Q: The site on this YCII-related domain-containing protein from Bacteroidota mixes charged helix residues, aromatic rings and an exposed strand. How can a nanobody cover the greasy parts while satisfying the polar ones?

The target is: MHFILTYNTVDRFNDRKMRFRKEHLELVREYYDTGILIMGGALLEPNDVAVLIFKCESPREVEQFITSDPYYKNGLINSFDIRPWSVAIGGKSAPN

The starting nanobody is: DVQLVESGGGLVQPGGSLRLSCAASGDIAIISRNGWYRQAPGKQRELVATIREDGPPNYADSVKGRFTISRDNAKNTVYLQMNSLRPEDTAVYYCNAMVRNPSGSVRMYWGQGTLVTVSS

A: Changing its side chains probes that balance. All structures and outcomes here are computational predictions, presumably sensible guesses but not measurements. Numbering runs sequentially along each chain, rather than by an antibody scheme.

Q: What does M98->F do in the binder's CDR3?

A: It is expected to help, and becomes the running best. Methionine lies against the target's E63, Y72 and F80. Phenylalanine keeps all three and adds T67, so a broad ring probably fills this partly aromatic patch between helix and strand more fully.

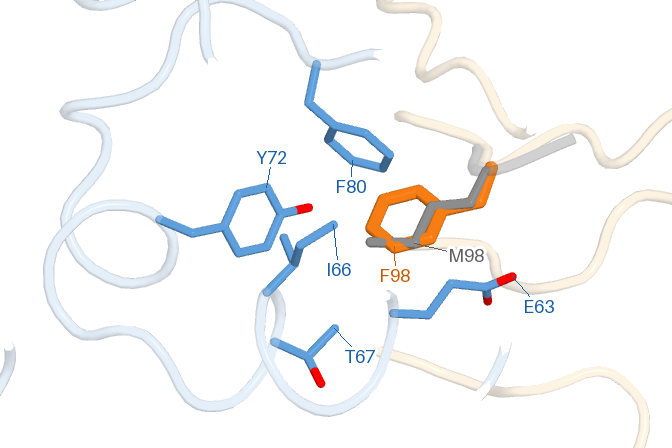
M98->F is shown near target E63, T67, Y72 and F80, with the old side chain gray, the new one orange and target residues blue. Only one of the repeated predictions is pictured each time, with dashes for its possible hydrogen bonds; the text counts only contacts that most of the models share.

Q: And F98->L?

A: That mutant is expected to be a far weaker binder, so F98 stays. The model finds no reliable placement for the nanobody, leaving no new contacts to compare. Leucine may lack the reach of both methionine and phenylalanine.

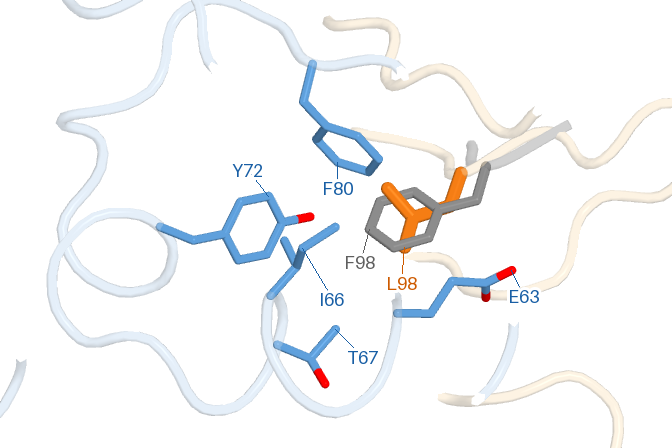
F98->L is shown with target E63, I66, T67, Y72 and F80.

Q: What about S105->F/R107->I, further along CDR3?

A: The pair is predicted to be neutral and is not kept. F105 rests on the target's I82 and R83, which serine only grazes. However, I107 gives up arginine's salt bridge to target D81, and binder V106 loses touch with target E63 and F80. Gains and losses may cancel.

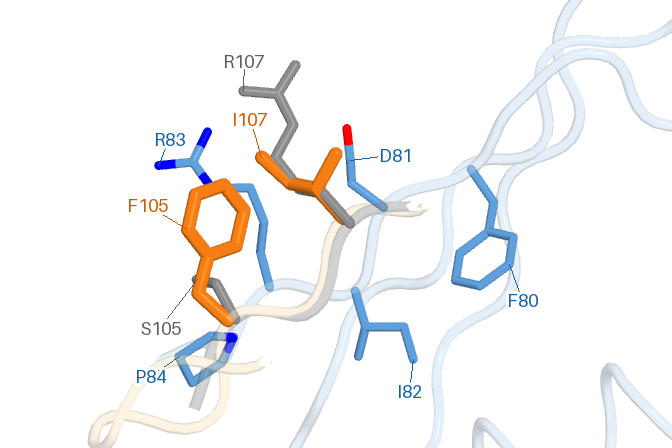
S105->F/R107->I is shown along target F80 through P84.

Q: How does S105->N fare?

A: It comes out ahead in the prediction and is carried forward. Asparagine settles against target R83, and binder R107 gains packing with target D81. Yet the framework's Y37, R45 and L47 lose contacts with target Y72, G75 and K73 respectively, so the contacts only partly explain the gain.

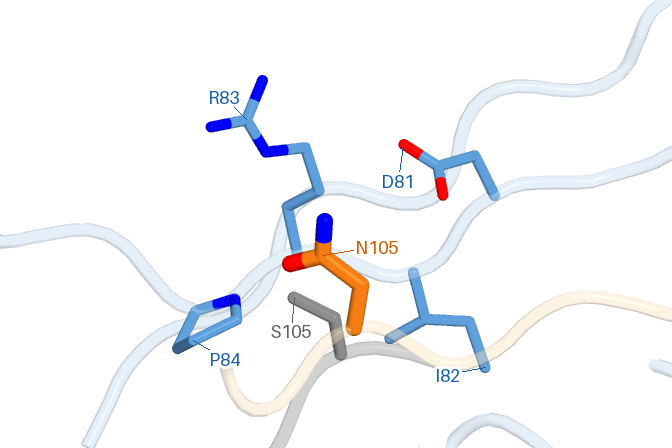
S105->N is shown beside target D81, I82, R83 and P84.

Q: What happens with R100->F in CDR3?

A: The prediction is essentially level, and R100 stays. Arginine touches target P59 and pairs with E63, but sits near the like-charged R60. Phenylalanine leans on P59 and R60, shedding both the repulsion and the salt bridge. Elsewhere, binder M108 and W110 gain bonds to the target strand, while binder D54 loses its salt bridge to R60. It looks like an even trade.

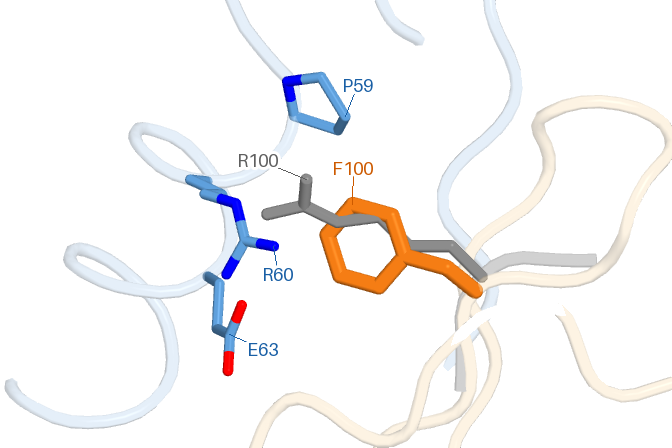
R100->F is shown with target P59, R60 and E63.

Q: And S103->G, in the same loop?

A: This is expected to hurt and is dropped. Serine only brushes target P84, and glycine makes no lasting contact. Binder R100 leaves target P59, though other contacts appear around target Y72 and S79. Glycine might loosen the loop, but the contacts give no clear explanation.

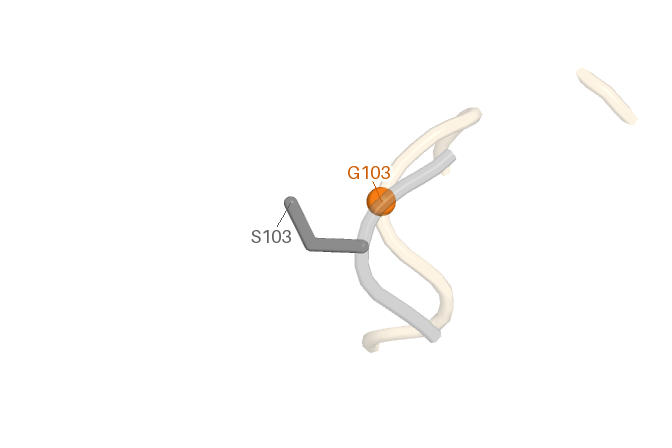
S103->G is shown, with no target residue near enough to draw.

Q: What does F98->I do?

A: It is computed to be strongly unfavorable, so phenylalanine remains. Isoleucine retains only target F80, losing E63, T67 and Y72, and new strand bonds from binder M108 and W110 do not rescue it. As with leucine, a short branched side chain seems unable to span this patch.

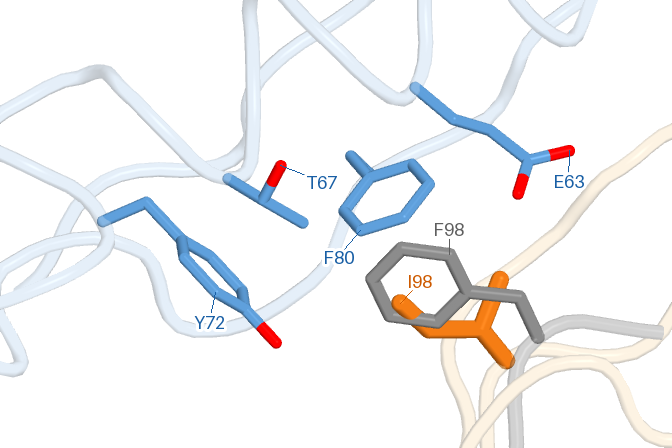
F98->I is shown with target E63, T67, Y72 and F80.

Q: How about M108->L, late in CDR3?

A: The change is predicted to be beneficial and joins the running best. Methionine touches target Y72 and F80, whereas leucine lies against S79 and F80 and forms a backbone hydrogen bond with F80. Binder N96 also gains a hydrogen bond to Y72. The more compact side chain may let the loop sit closer to the strand.

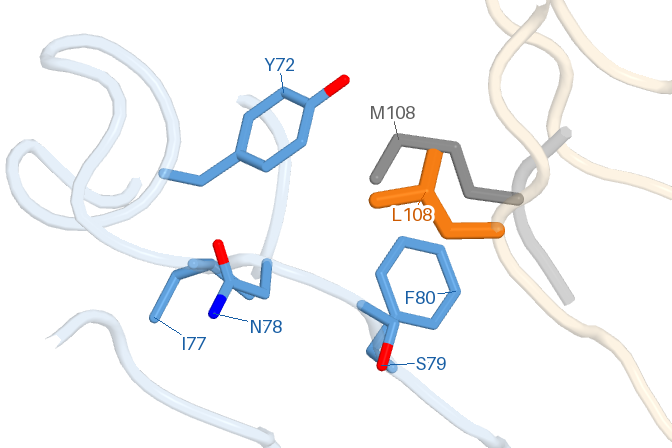
M108->L is shown with target Y72 and I77 through F80.

Q: What about V106->I, also in CDR3?

A: It comes out behind in the prediction, and valine stays. Both residues touch target P59 and I82 and bond to the I82 backbone. The binder's R52 replaces its R100 as the like charge near target R60, but the extra carbon itself gains no new partner.

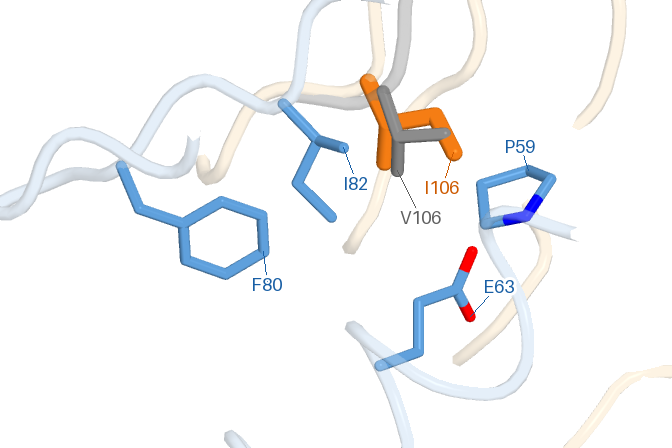
V106->I is shown among target P59, E63, F80 and I82.

Q: What does F98->L do now that N105 and L108 are present?

A: It is again expected to hurt badly and is rejected. Where the ring bridges target E63, T67, Y72 and F80, leucine yields no trustworthy complex. The neighboring changes apparently cannot stand in for that ring.

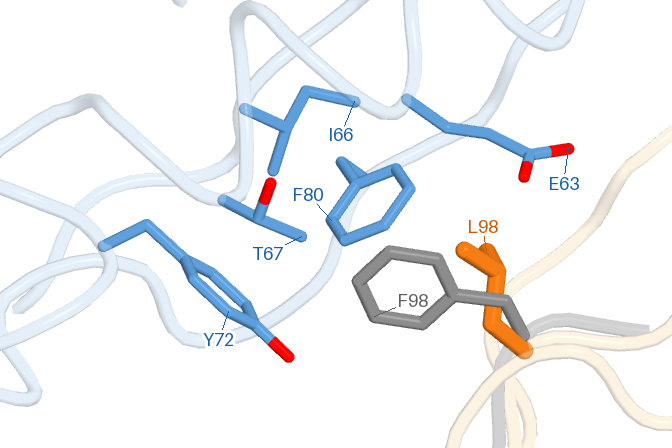
F98->L is shown amid target E63, I66, T67, Y72 and F80.

Q: And V106->R/L108->W?

A: This mutant falls far behind in the prediction and is discarded. V106 and L108 both nestle against the target strand and bond to its backbone, and with the replacements the model cannot place the nanobody convincingly. Bulk or added positive charge could disrupt that fit, but neither change can be blamed individually.

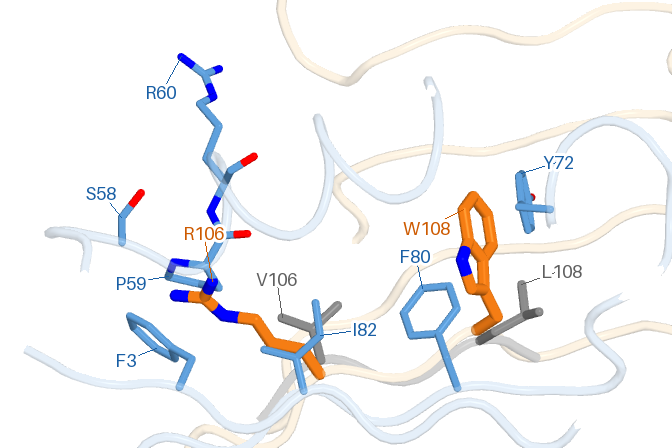
V106->R/L108->W is laid onto the earlier design's pose, near target P59, R60, Y72, F80 and I82.

Q: What comes of E53->D/N105->T, in CDR2 and CDR3?

A: Together they are computed to be favorable, and both are kept. E53 has no stable partner in the running best, while the shorter D53 forms a salt bridge with target R60. T105 touches target R83 as asparagine does. The new charge pair is a plausible cause, though the two effects are not separated.

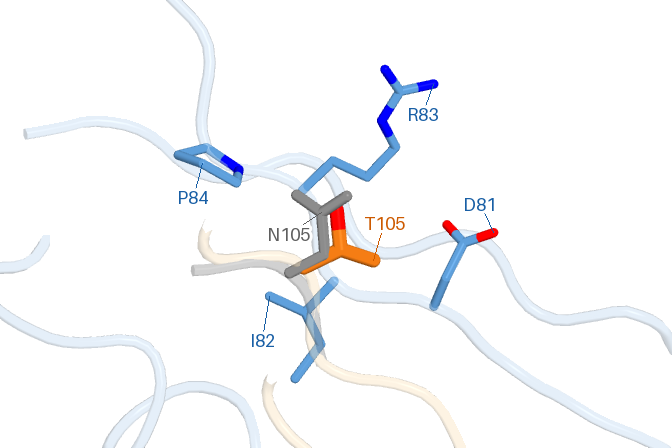
The N105->T change is shown beside target D81, I82, R83 and P84.

Q: How does R52->M fare in CDR2?

A: It is predicted to be deleterious and is not adopted. Arginine just skims target Q64, and methionine finds no consistent partner here. Binder Y37 and W110 actually gain contacts, so the reason for the loss is unclear.

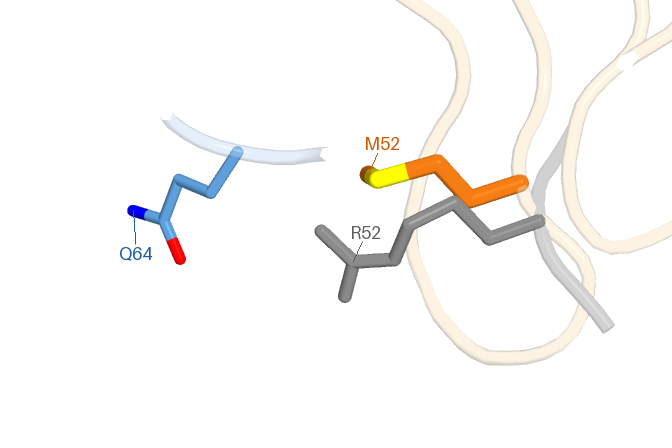
R52->M is shown near target Q64.

Q: And V106->I with D53 and T105 in place?

A: A weaker binder is expected again, so V106 remains. The contacts with target P59 and I82 are unchanged, binder W110 gains a bond to the target's N78 backbone, and binder R100 moves away from target R60. None of that explains the setback.

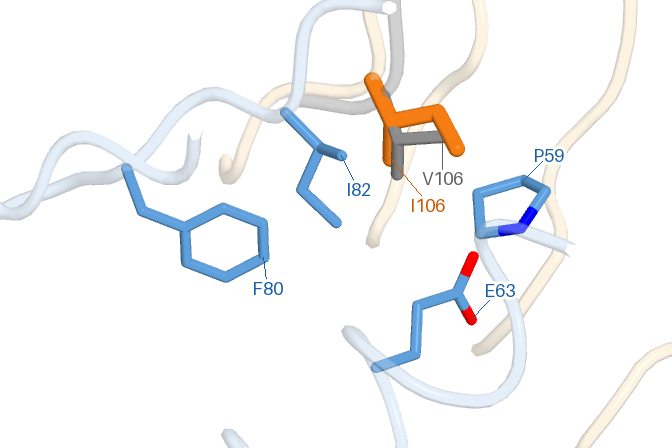
V106->I is shown with target P59, E63, F80 and I82.

Q: What about N96->R, at the base of CDR3?

A: That is computed to be unfavorable, and asparagine stays. Arginine keeps the hydrogen bond to target Y72, but binder L108 loses its backbone bond with target F80. The longer side chain may nudge the loop off the strand.

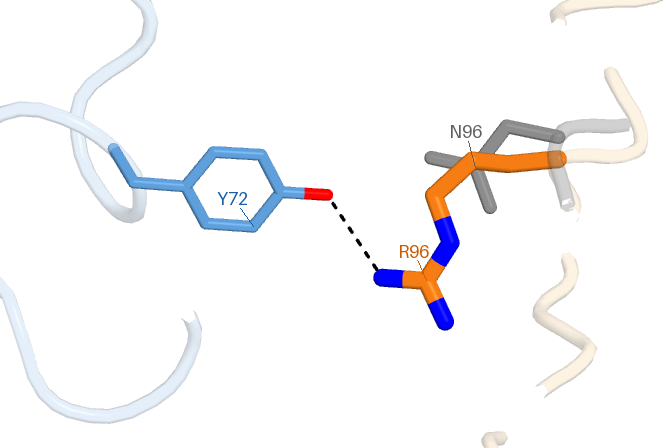
N96->R is shown beside target Y72.

Q: What does R33->V/R52->M/N58->D/V106->I do?

A: The combination is expected to be a stronger binder and becomes the running best. In CDR1, V33 touches target T67 as arginine does. M52 now lies across target R60, E63 and Q64, position 58 still has no steady partner, and I106 keeps valine's contacts. Framework Y37 and L47 gain hydrogen bonds to the backbone of target Y72 and K73 respectively.

R52->M and V106->I are each predicted to hurt alone, so context seems to matter. Perhaps removing R33 makes room for M52, but no single change can take the credit.

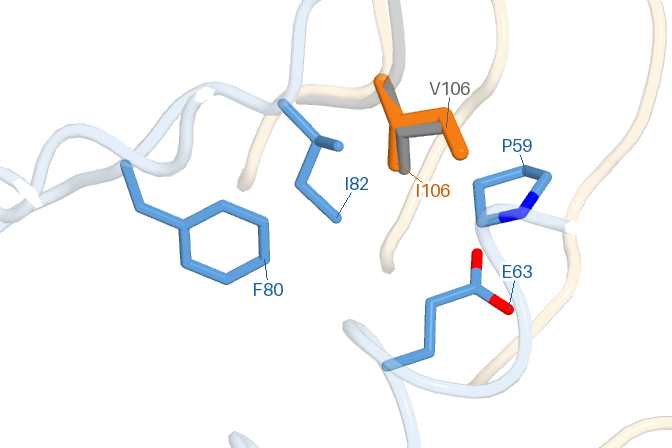
The V106->I change is shown among target P59, E63, F80 and I82.

Q: Which design is best overall?

A: That last mutant, which comes out far ahead of the start in the prediction and has a confidently modelled interface. It carries R33->V/R52->M/E53->D/N58->D/M98->F/S105->T/V106->I/M108->L.

Its sequence is: DVQLVESGGGLVQPGGSLRLSCAASGDIAIISVNGWYRQAPGKQRELVATIMDDGPPDYADSVKGRFTISRDNAKNTVYLQMNSLRPEDTAVYYCNAFVRNPSGTIRLYWGQGTLVTVSS

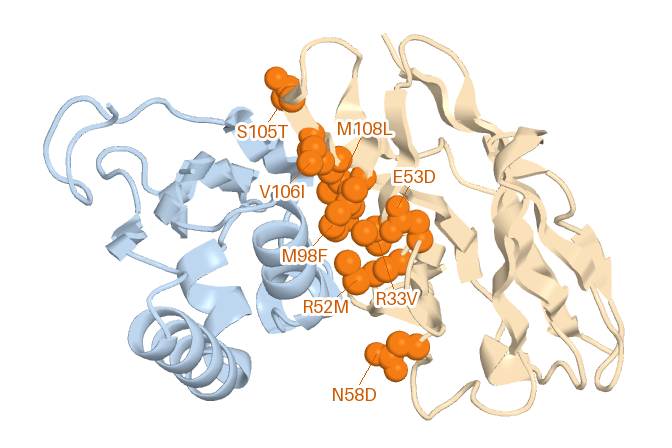
The final complex is shown with the target pale blue, the binder pale orange and side chains that differ from the start as orange spheres.

Q: So what does this target want from a binder?

A: The predictions favor an aromatic ring at binder position 98, spanning target E63, I66, T67, Y72 and F80. They favor medium-sized aliphatic residues at 106 and 108, with backbone bonds to target I82 and F80, and a small polar residue at 105 beside target R83. Around that core, the binder's acidic D53 and D54 meet target R60, its N96 bonds to target Y72, and its framework Y37, L47 and W110 hold target Y72, K73 and N78.

The predictions disfavor leucine or isoleucine at 98, arginine at 96, glycine at 103, and arginine at 106 paired with tryptophan at 108. M52 and I106 are favored only as part of the combination with V33 and D58.